The target is alpha-ribazole phosphatase from Selenomonadaceae. Its binding site combines helices and loops, with patches of nonpolar surface lying among charged side chains, many of them acidic. The binder is a 69-residue miniprotein with three helices. All structures and binding effects described here are computed, and none is an experimental measurement.

Target sequence: MVKVVFVRHGQTEWNVSGRYQGQSDVALSAAGLAQAEKLAAEFPVAKLDAIYASDLVRARVTAETVAQRFGLPVQLEPAFRELSFGDWEGLTYEEIVAAWPDAMRNFLAHPDILEVPNGESFPAVQQRALERLHELLAKHEGQTIMIAAHGAVLRTMLAAALHMPLQYLWSIRQFNTAVNIVRYDADGNPTVELLNSTAHLGELR

Starting binder, the initial baseline: SEERRKAFEKQNAELMAEFDAILKDFRAKHGYNWVKFMETKEFKAWMKKFRAWSKEYVAFKKEMERLNQ

In silico complex, binder last:
């Protein structure tokens, strides 16, 4: 059995301005740093054996904030990077819809078949994330680990844990610093124990 | 252009290395304290640089989108 605590990074400067981030390396806002501190202070498990994070600064710093409480290094994992949003990175919904209305419609309704212009497909993101996750599960039998990552990539892994087709991945909400807990048995069968929790933020939600 | 995109990526990487350096130096002197760190002149100066980079990069991405139309 492996328990995995999946965490989305804290609020960023581009979350505040409503801009798509992808693999653009965007800093946490002041509020995002405060969210990471509250996550560490109110972390929902008492024991962690390892901490992994996307190497993008917003996820890495969120993970490092938790890591200091547990005295653990953060192990950087490009496999958990956000979906590359390609040409959409730095743009708002309104700017994207004006330039690519058909692609935006598919993004919202059929993410499973959309390829973002000069970016990644959701199936490709799911594949790279699950491949690395399965390697970590084999490495951490009997242990509890944390993975800090991003809204789209987390949804692809959570959709897999729920046996959901990728078409419906937007049914899974992921707030900044949201916590998800999935327990994997010895055969790798998942049980989702917590989804999209922001209990550590209290009234900051 | 490709040359401009790579320049923005290089500038961003330099900003992140600077962030790591000022945070490491702060933690060696004061331990872990986000409130105190965010009040430092070093962090405030870095955030100003990051915001300037972010503004220019967003403008570049908008320009590239317009040229693709």
């Amino acid at each position: 059995m492996v328990k995995v605590v999946f965490v989305r990074h804290g609020q960023t400067e581009w979350n505040v301005s409503g801009r798509y981030q992808g693999q653009s390396d965007v800093a946490l806002s002041a509020a995002g740093l405060a969210q990471a501190e509250k996550l560490a202070a109110e972390f929902p498990v008492a024991k962690l054996d390892a901490i992994y994070a996307s190497d993008l600064v917003r996820a890495r710093v969120t993970a490092e904030t938790v890591a200091q409480r547990f005295g653990l290094p953060v192990q950087l994992e490009p496999a958990f990077r956000e979906l590359s949003f390609g040409d959409w990175e730095g743009l708002t919904y309104e700017e994207i819809v004006a330039a690519w209305p058909d692609a935006m419609r598919n993004f919202l309704a059929h993410p499973d078949i959309l390829e973002v212009p000069n970016g990644e497909s959701f199936p490709a993101v799911q594949q790279r994330a699950l491949e690395r996750l399965h390697e970590l599960l084999a490495k951490h039998e009997g242990q509890t680990i944390m993975i800090a990552a991003h809204g789209a990539v987390l949804r692809t892994m959570l959709a897999a844990a729920l046996h959901m087709p990728l078409q419906y991945l937007w049914s899974i909400r992921q707030f900044n610093t949201a916590v998800n807990i999935v327990r994997y048995d010895a055969d790798g069968n998942p049980t989702v124990e917590l989804l999209n929790s922001t209990a550590h933020l209290g009234e900051l939600r | 252009s490709e040359e401009r995109r790579k320049a923005f990526e290089k500038q961003n990487a330099e900003l992140m290395a600077e962030f790591d350096a000022i945070l490491k130096d702060f933690r060696a002197k004061h331990g872990y304290n986000w409130v105190k760190f965010m009040e430092t002149k070093e962090f405030k100066a870095w955030m100003k640089k990051f915001r300037a980079w972010s503004k220019e990069y967003v403008a570049f991405k908008k320009e590239m989108e317009r040229l693709n139309q």

The first step puts glycine in place of Phe19 in the binder's first helix and leucine in place of Phe50 in its third. Computed binding falls sharply. Phe19 rests on target Val61, and Phe50 on target Glu13, Val26 and Ala27; without the rings, no reliable binding pose emerges. Lost packing and glycine's flexibility could both contribute.

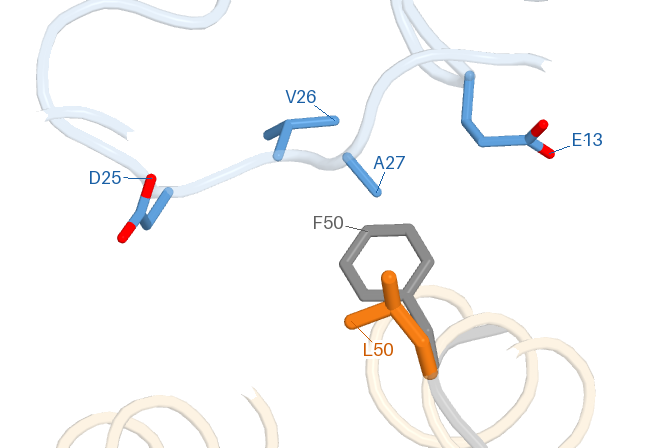
Leucine in place of Phe50 beside target Glu13, Val26 and Ala27, with the old side chain gray, the new one orange and target residues blue. In every panel, a dashed line is a polar contact in that particular model; some don't hold up in repeat predictions, and the text doesn't count them.

Phenylalanine in place of both Asn12, in the first helix, and Tyr32, in the following loop, gives a large predicted loss. In the baseline, Asn12 hydrogen-bonds to the backbone of target Asp25, and Tyr32 to target Thr65. Phenylalanine can make neither bond, though the cost cannot be divided between the swaps.

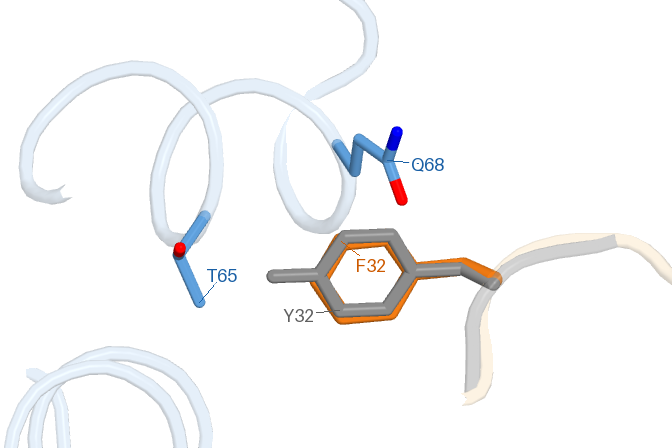
Phenylalanine in place of Tyr32, near target Thr65 and Gln68.

Tyrosine in place of Arg51, in the third helix, is expected to reduce affinity greatly. Arginine forms a salt bridge with target Glu13. A neutral ring cannot supply that charge pairing, which may be why the variant has no well-defined placement.

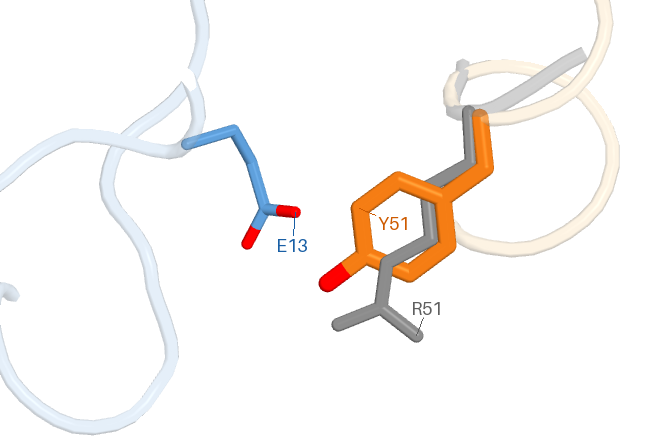
Tyrosine in place of Arg51, beside target Glu13.

Glutamine in place of Tyr32 makes a much poorer predicted binder. Besides forming its hydrogen bond, the tyrosine lies against target Thr65 and Gln68. Glutamine is also polar, but probably lacks the broad, rigid face needed to cover this stretch of target helix.

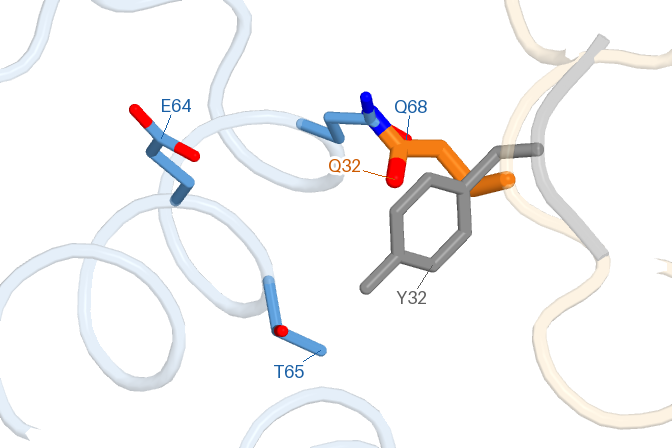
Glutamine in place of Tyr32, with target Glu64, Thr65 and Gln68.

With valine in place of Asp20, in the first helix, computed binding drops steeply. The aspartate pairs with the positive charge of target Arg60. Valine removes that salt bridge and offers the arginine no polar partner, a likely source of the loss.

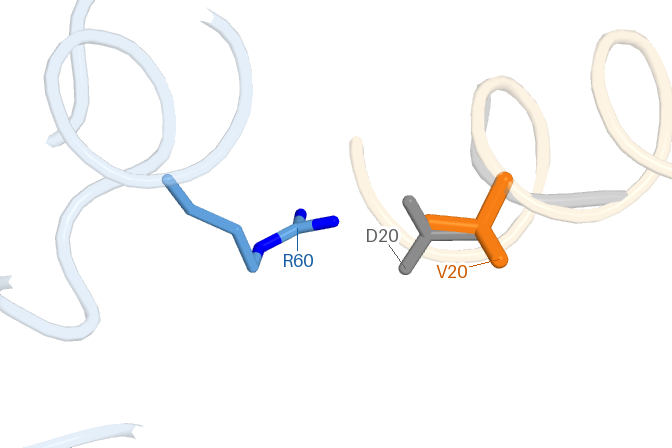
Valine in place of Asp20, facing target Arg60.

The next step combines histidine in place of Trp34, in the second helix, with histidine in place of Asn68, in the third. The predicted loss is large. Trp34 spans target Leu33, Glu37, Val61 and Thr65 and hydrogen-bonds to the threonine, whereas Asn68 has no lasting contact. Position 34 is thus the likelier cause, but the variant cannot be positioned well enough to show how.

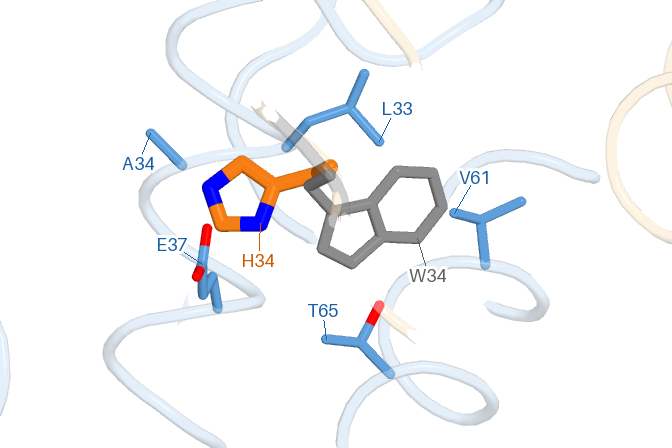
Histidine in place of Trp34, among target Leu33, Glu37, Val61 and Thr65.

Alanine in place of Trp34 and glycine in place of Met38, both in the second helix, are together expected to enhance affinity. Alanine keeps tryptophan's contacts with target Leu33 and Glu37, and its backbone now hydrogen-bonds to that glutamate. Glycine only grazes target Leu33, where methionine covered both it and target Ala30. Binder Val35 settles against target Ala34 and Glu37, while binder Phe50 and Val58 lose touch with target Ala27 and Trp14, respectively. Less bulk plausibly lets the helix approach more closely, although neither swap can be credited alone. Both enter the baseline.

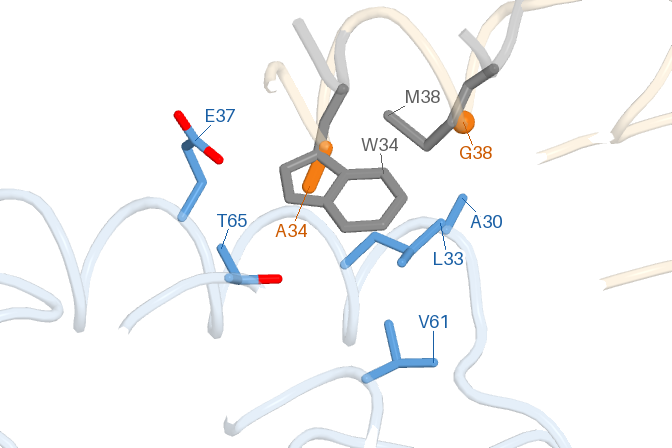
Alanine in place of Trp34 and glycine in place of Met38, near target Ala30, Leu33 and Glu37.

Alanine in place of Glu65, late in the third helix, brings a predicted gain. The glutamate lies against target Ala99 and Trp100. Alanine retains the tryptophan contact, and binder Gln69 now reaches target Ala99 and hydrogen-bonds to the backbone of target Ala98. A small, uncharged side chain may suit this nonpolar spot better than a carboxylate. The swap is carried forward.

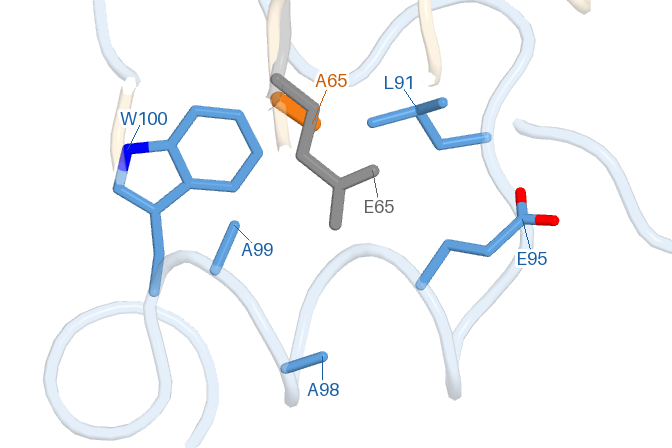
Alanine in place of Glu65, with target Ala98, Ala99 and Trp100.

Arginine in place of Phe43, early in the third helix, sends computed binding far down. The phenyl ring makes a hydrophobic contact with target Leu33. Arginine's charge is costly to remove from water and is probably a poor match for that leucine.

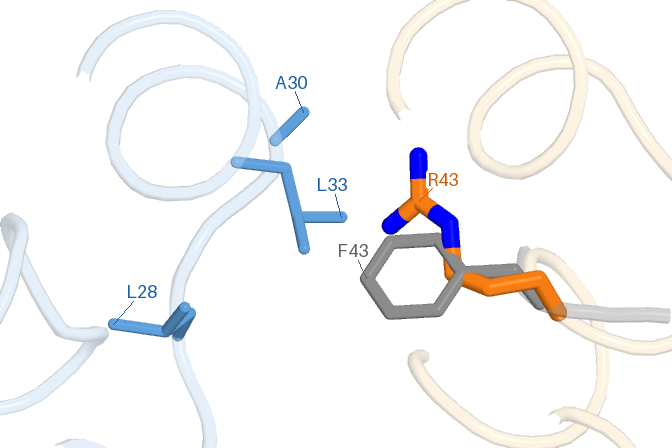
Arginine in place of Phe43, near target Leu28, Ala30 and Leu33.

Proline in place of the binder's Ala34 yields a far poorer predicted binder. Alanine sits against target Leu33 and Glu37, bonding to the latter through its backbone. Proline has no amide hydrogen and restricts backbone geometry, either of which could disrupt this close fit.

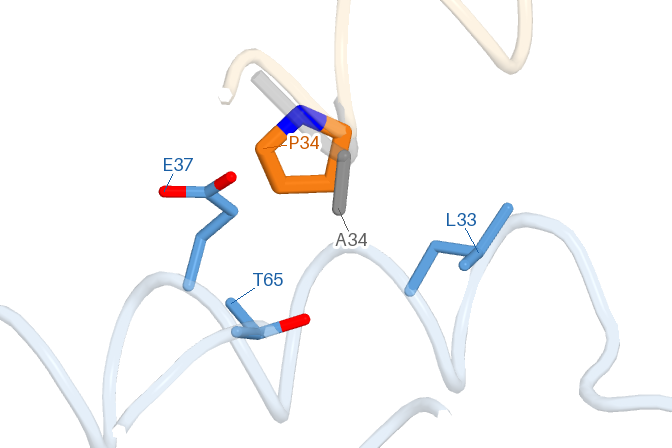
Proline in place of binder Ala34, beside target Leu33, Glu37 and Thr65.

Histidine in place of Asp20 is expected to reduce affinity severely. No convincing complex forms in the prediction. As with valine, the likely problem is the missing negative charge opposite target Arg60.

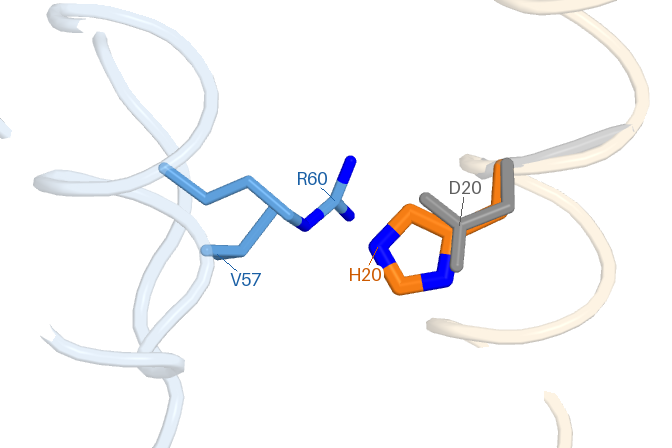
Histidine in place of Asp20, near target Val57 and Arg60.

Glutamine in place of Asp20, together with lysine in place of Arg27 in the same helix, produces a large predicted loss. The baseline residues form salt bridges with target Arg60 and Glu64, respectively. Lysine preserves its position's charge and glutamine does not, so the result fits the other Asp20 swaps, though lysine may share the blame.

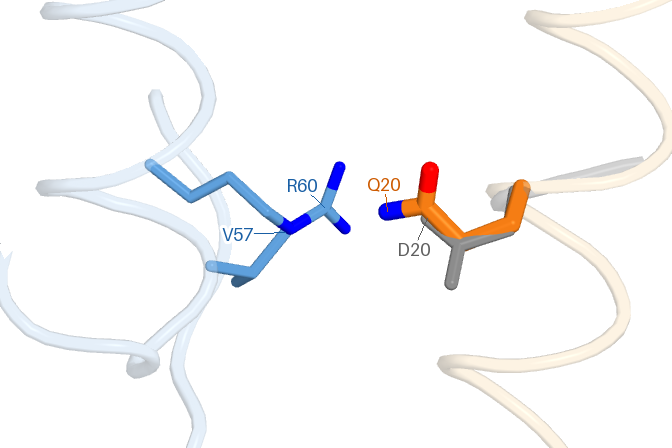
Glutamine in place of Asp20, with target Val57 and Arg60.

With tyrosine in place of Asn33, in the loop before the second helix, computed binding goes down sharply. Asparagine only brushes target Glu37, and the variant has no dependable pose, so the contacts leave this result unexplained.

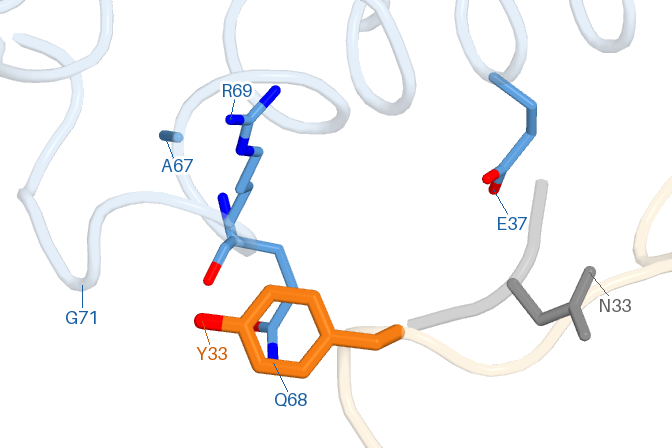
Tyrosine in place of Asn33, near target Glu37, Gln68 and Arg69.

Tyrosine in place of Gln69, at the binder's C-terminus, leaves predicted affinity about level. Glutamine's contacts with target Ala98 and Ala99 disappear and the ring finds no steady partner, while binder Lys61 gains contact with target Glu89. The terminal contacts may be worth little, or their loss may be offset. The baseline keeps glutamine.

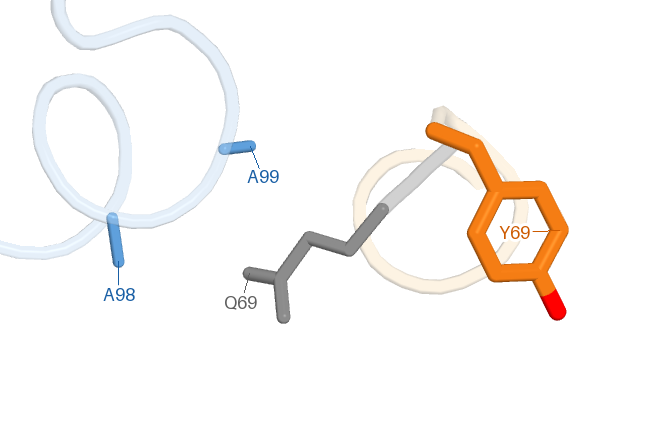
Tyrosine in place of Gln69, beside target Ala98 and Ala99.

Tryptophan in place of Leu23, in the first helix, makes little difference to computed binding. Leucine scarcely reaches target Val61 and Glu64, whereas the indole rests on the first and hydrogen-bonds to the second. Binder Phe50 regains target Ala27, but binder Gln69 loses its bond to target Ala98. New contacts need not add up to a net benefit, and the baseline stands.

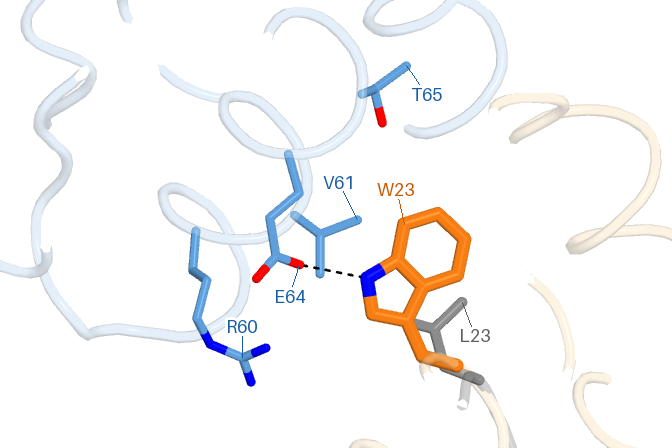
Tryptophan in place of Leu23, near target Val61 and Glu64.

Tyrosine in place of Phe43 makes a better predicted binder. The ring trades target Leu33 for target Ala30, lying against it and hydrogen-bonding to its backbone. Binder Met16 gains target Val26 and Ala27, and binder Phe19 also reaches that alanine. Meanwhile binder Arg27 loses its salt bridge, and Val35 its contacts with target Ala34 and Glu37. Unlike arginine, tyrosine adds a polar tip while keeping a neutral aromatic ring, which may explain the gain. It joins the baseline.

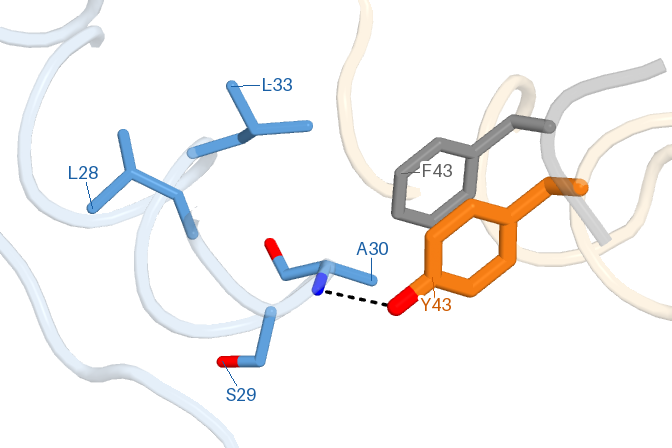
Tyrosine in place of Phe43, with target Ser29, Ala30 and Leu33.

Glutamate in place of Tyr32 leads to a large predicted loss. In this baseline the ring covers target Glu37, Thr65 and Gln68. Glutamate holds none of them, the binder shifts on the target, and its Lys61 leaves target Glu89. As with glutamine, the missing ring is a likely cause, perhaps compounded by repulsion from target Glu37.

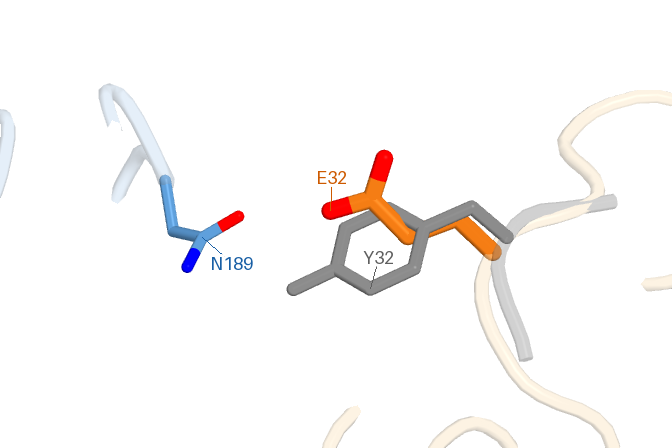
Glutamate in place of Tyr32, shown with target Asn189.

The best design overall has alanine in place of Trp34 and Glu65, glycine in place of Met38, and tyrosine in place of Phe43. It is a far better predicted binder than the start, and its interface is modelled with confidence.

Its sequence: SEERRKAFEKQNAELMAEFDAILKDFRAKHGYNAVKFGETKEYKAWMKKFRAWSKEYVAFKKEMARLNQ

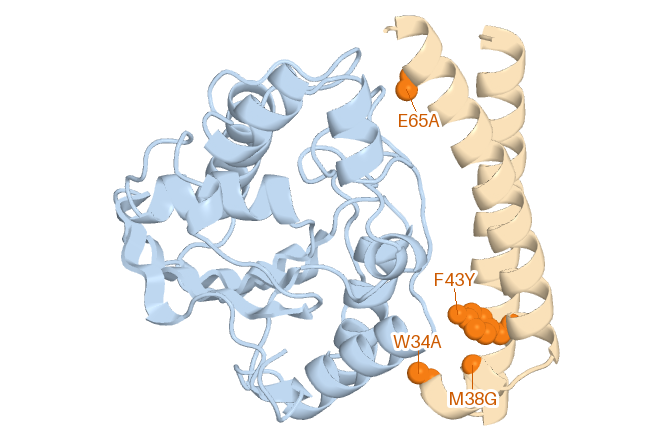
The whole final complex, with the target pale blue, the binder pale orange and side chains that differ from the start as orange spheres.

Against this target, the predictions favor complementary charges at two positions: binder Asp20 opposite target Arg60, and binder Arg51 opposite target Glu13. They also favor tyrosine at binder position 32, across target Glu37, Thr65 and Gln68, and at position 43, bonded to the backbone of target Ala30. Small side chains are preferred at binder positions 34 and 38, taken as a pair, and at position 65 beside target Trp100. Binder Met16, Phe19, Trp46 and Phe50 supply nonpolar cover for the target loop around Val26 and Ala27, while binder Ser54 and Tyr57 engage target Trp14, although none of these is varied alone.

The predictions argue against neutralizing position 20 or 51, removing the ring at 32, or placing tyrosine at 33, proline at 34 or arginine at 43. Larger aromatic side chains at 23 and 69 are tolerated but bring no expected gain in affinity.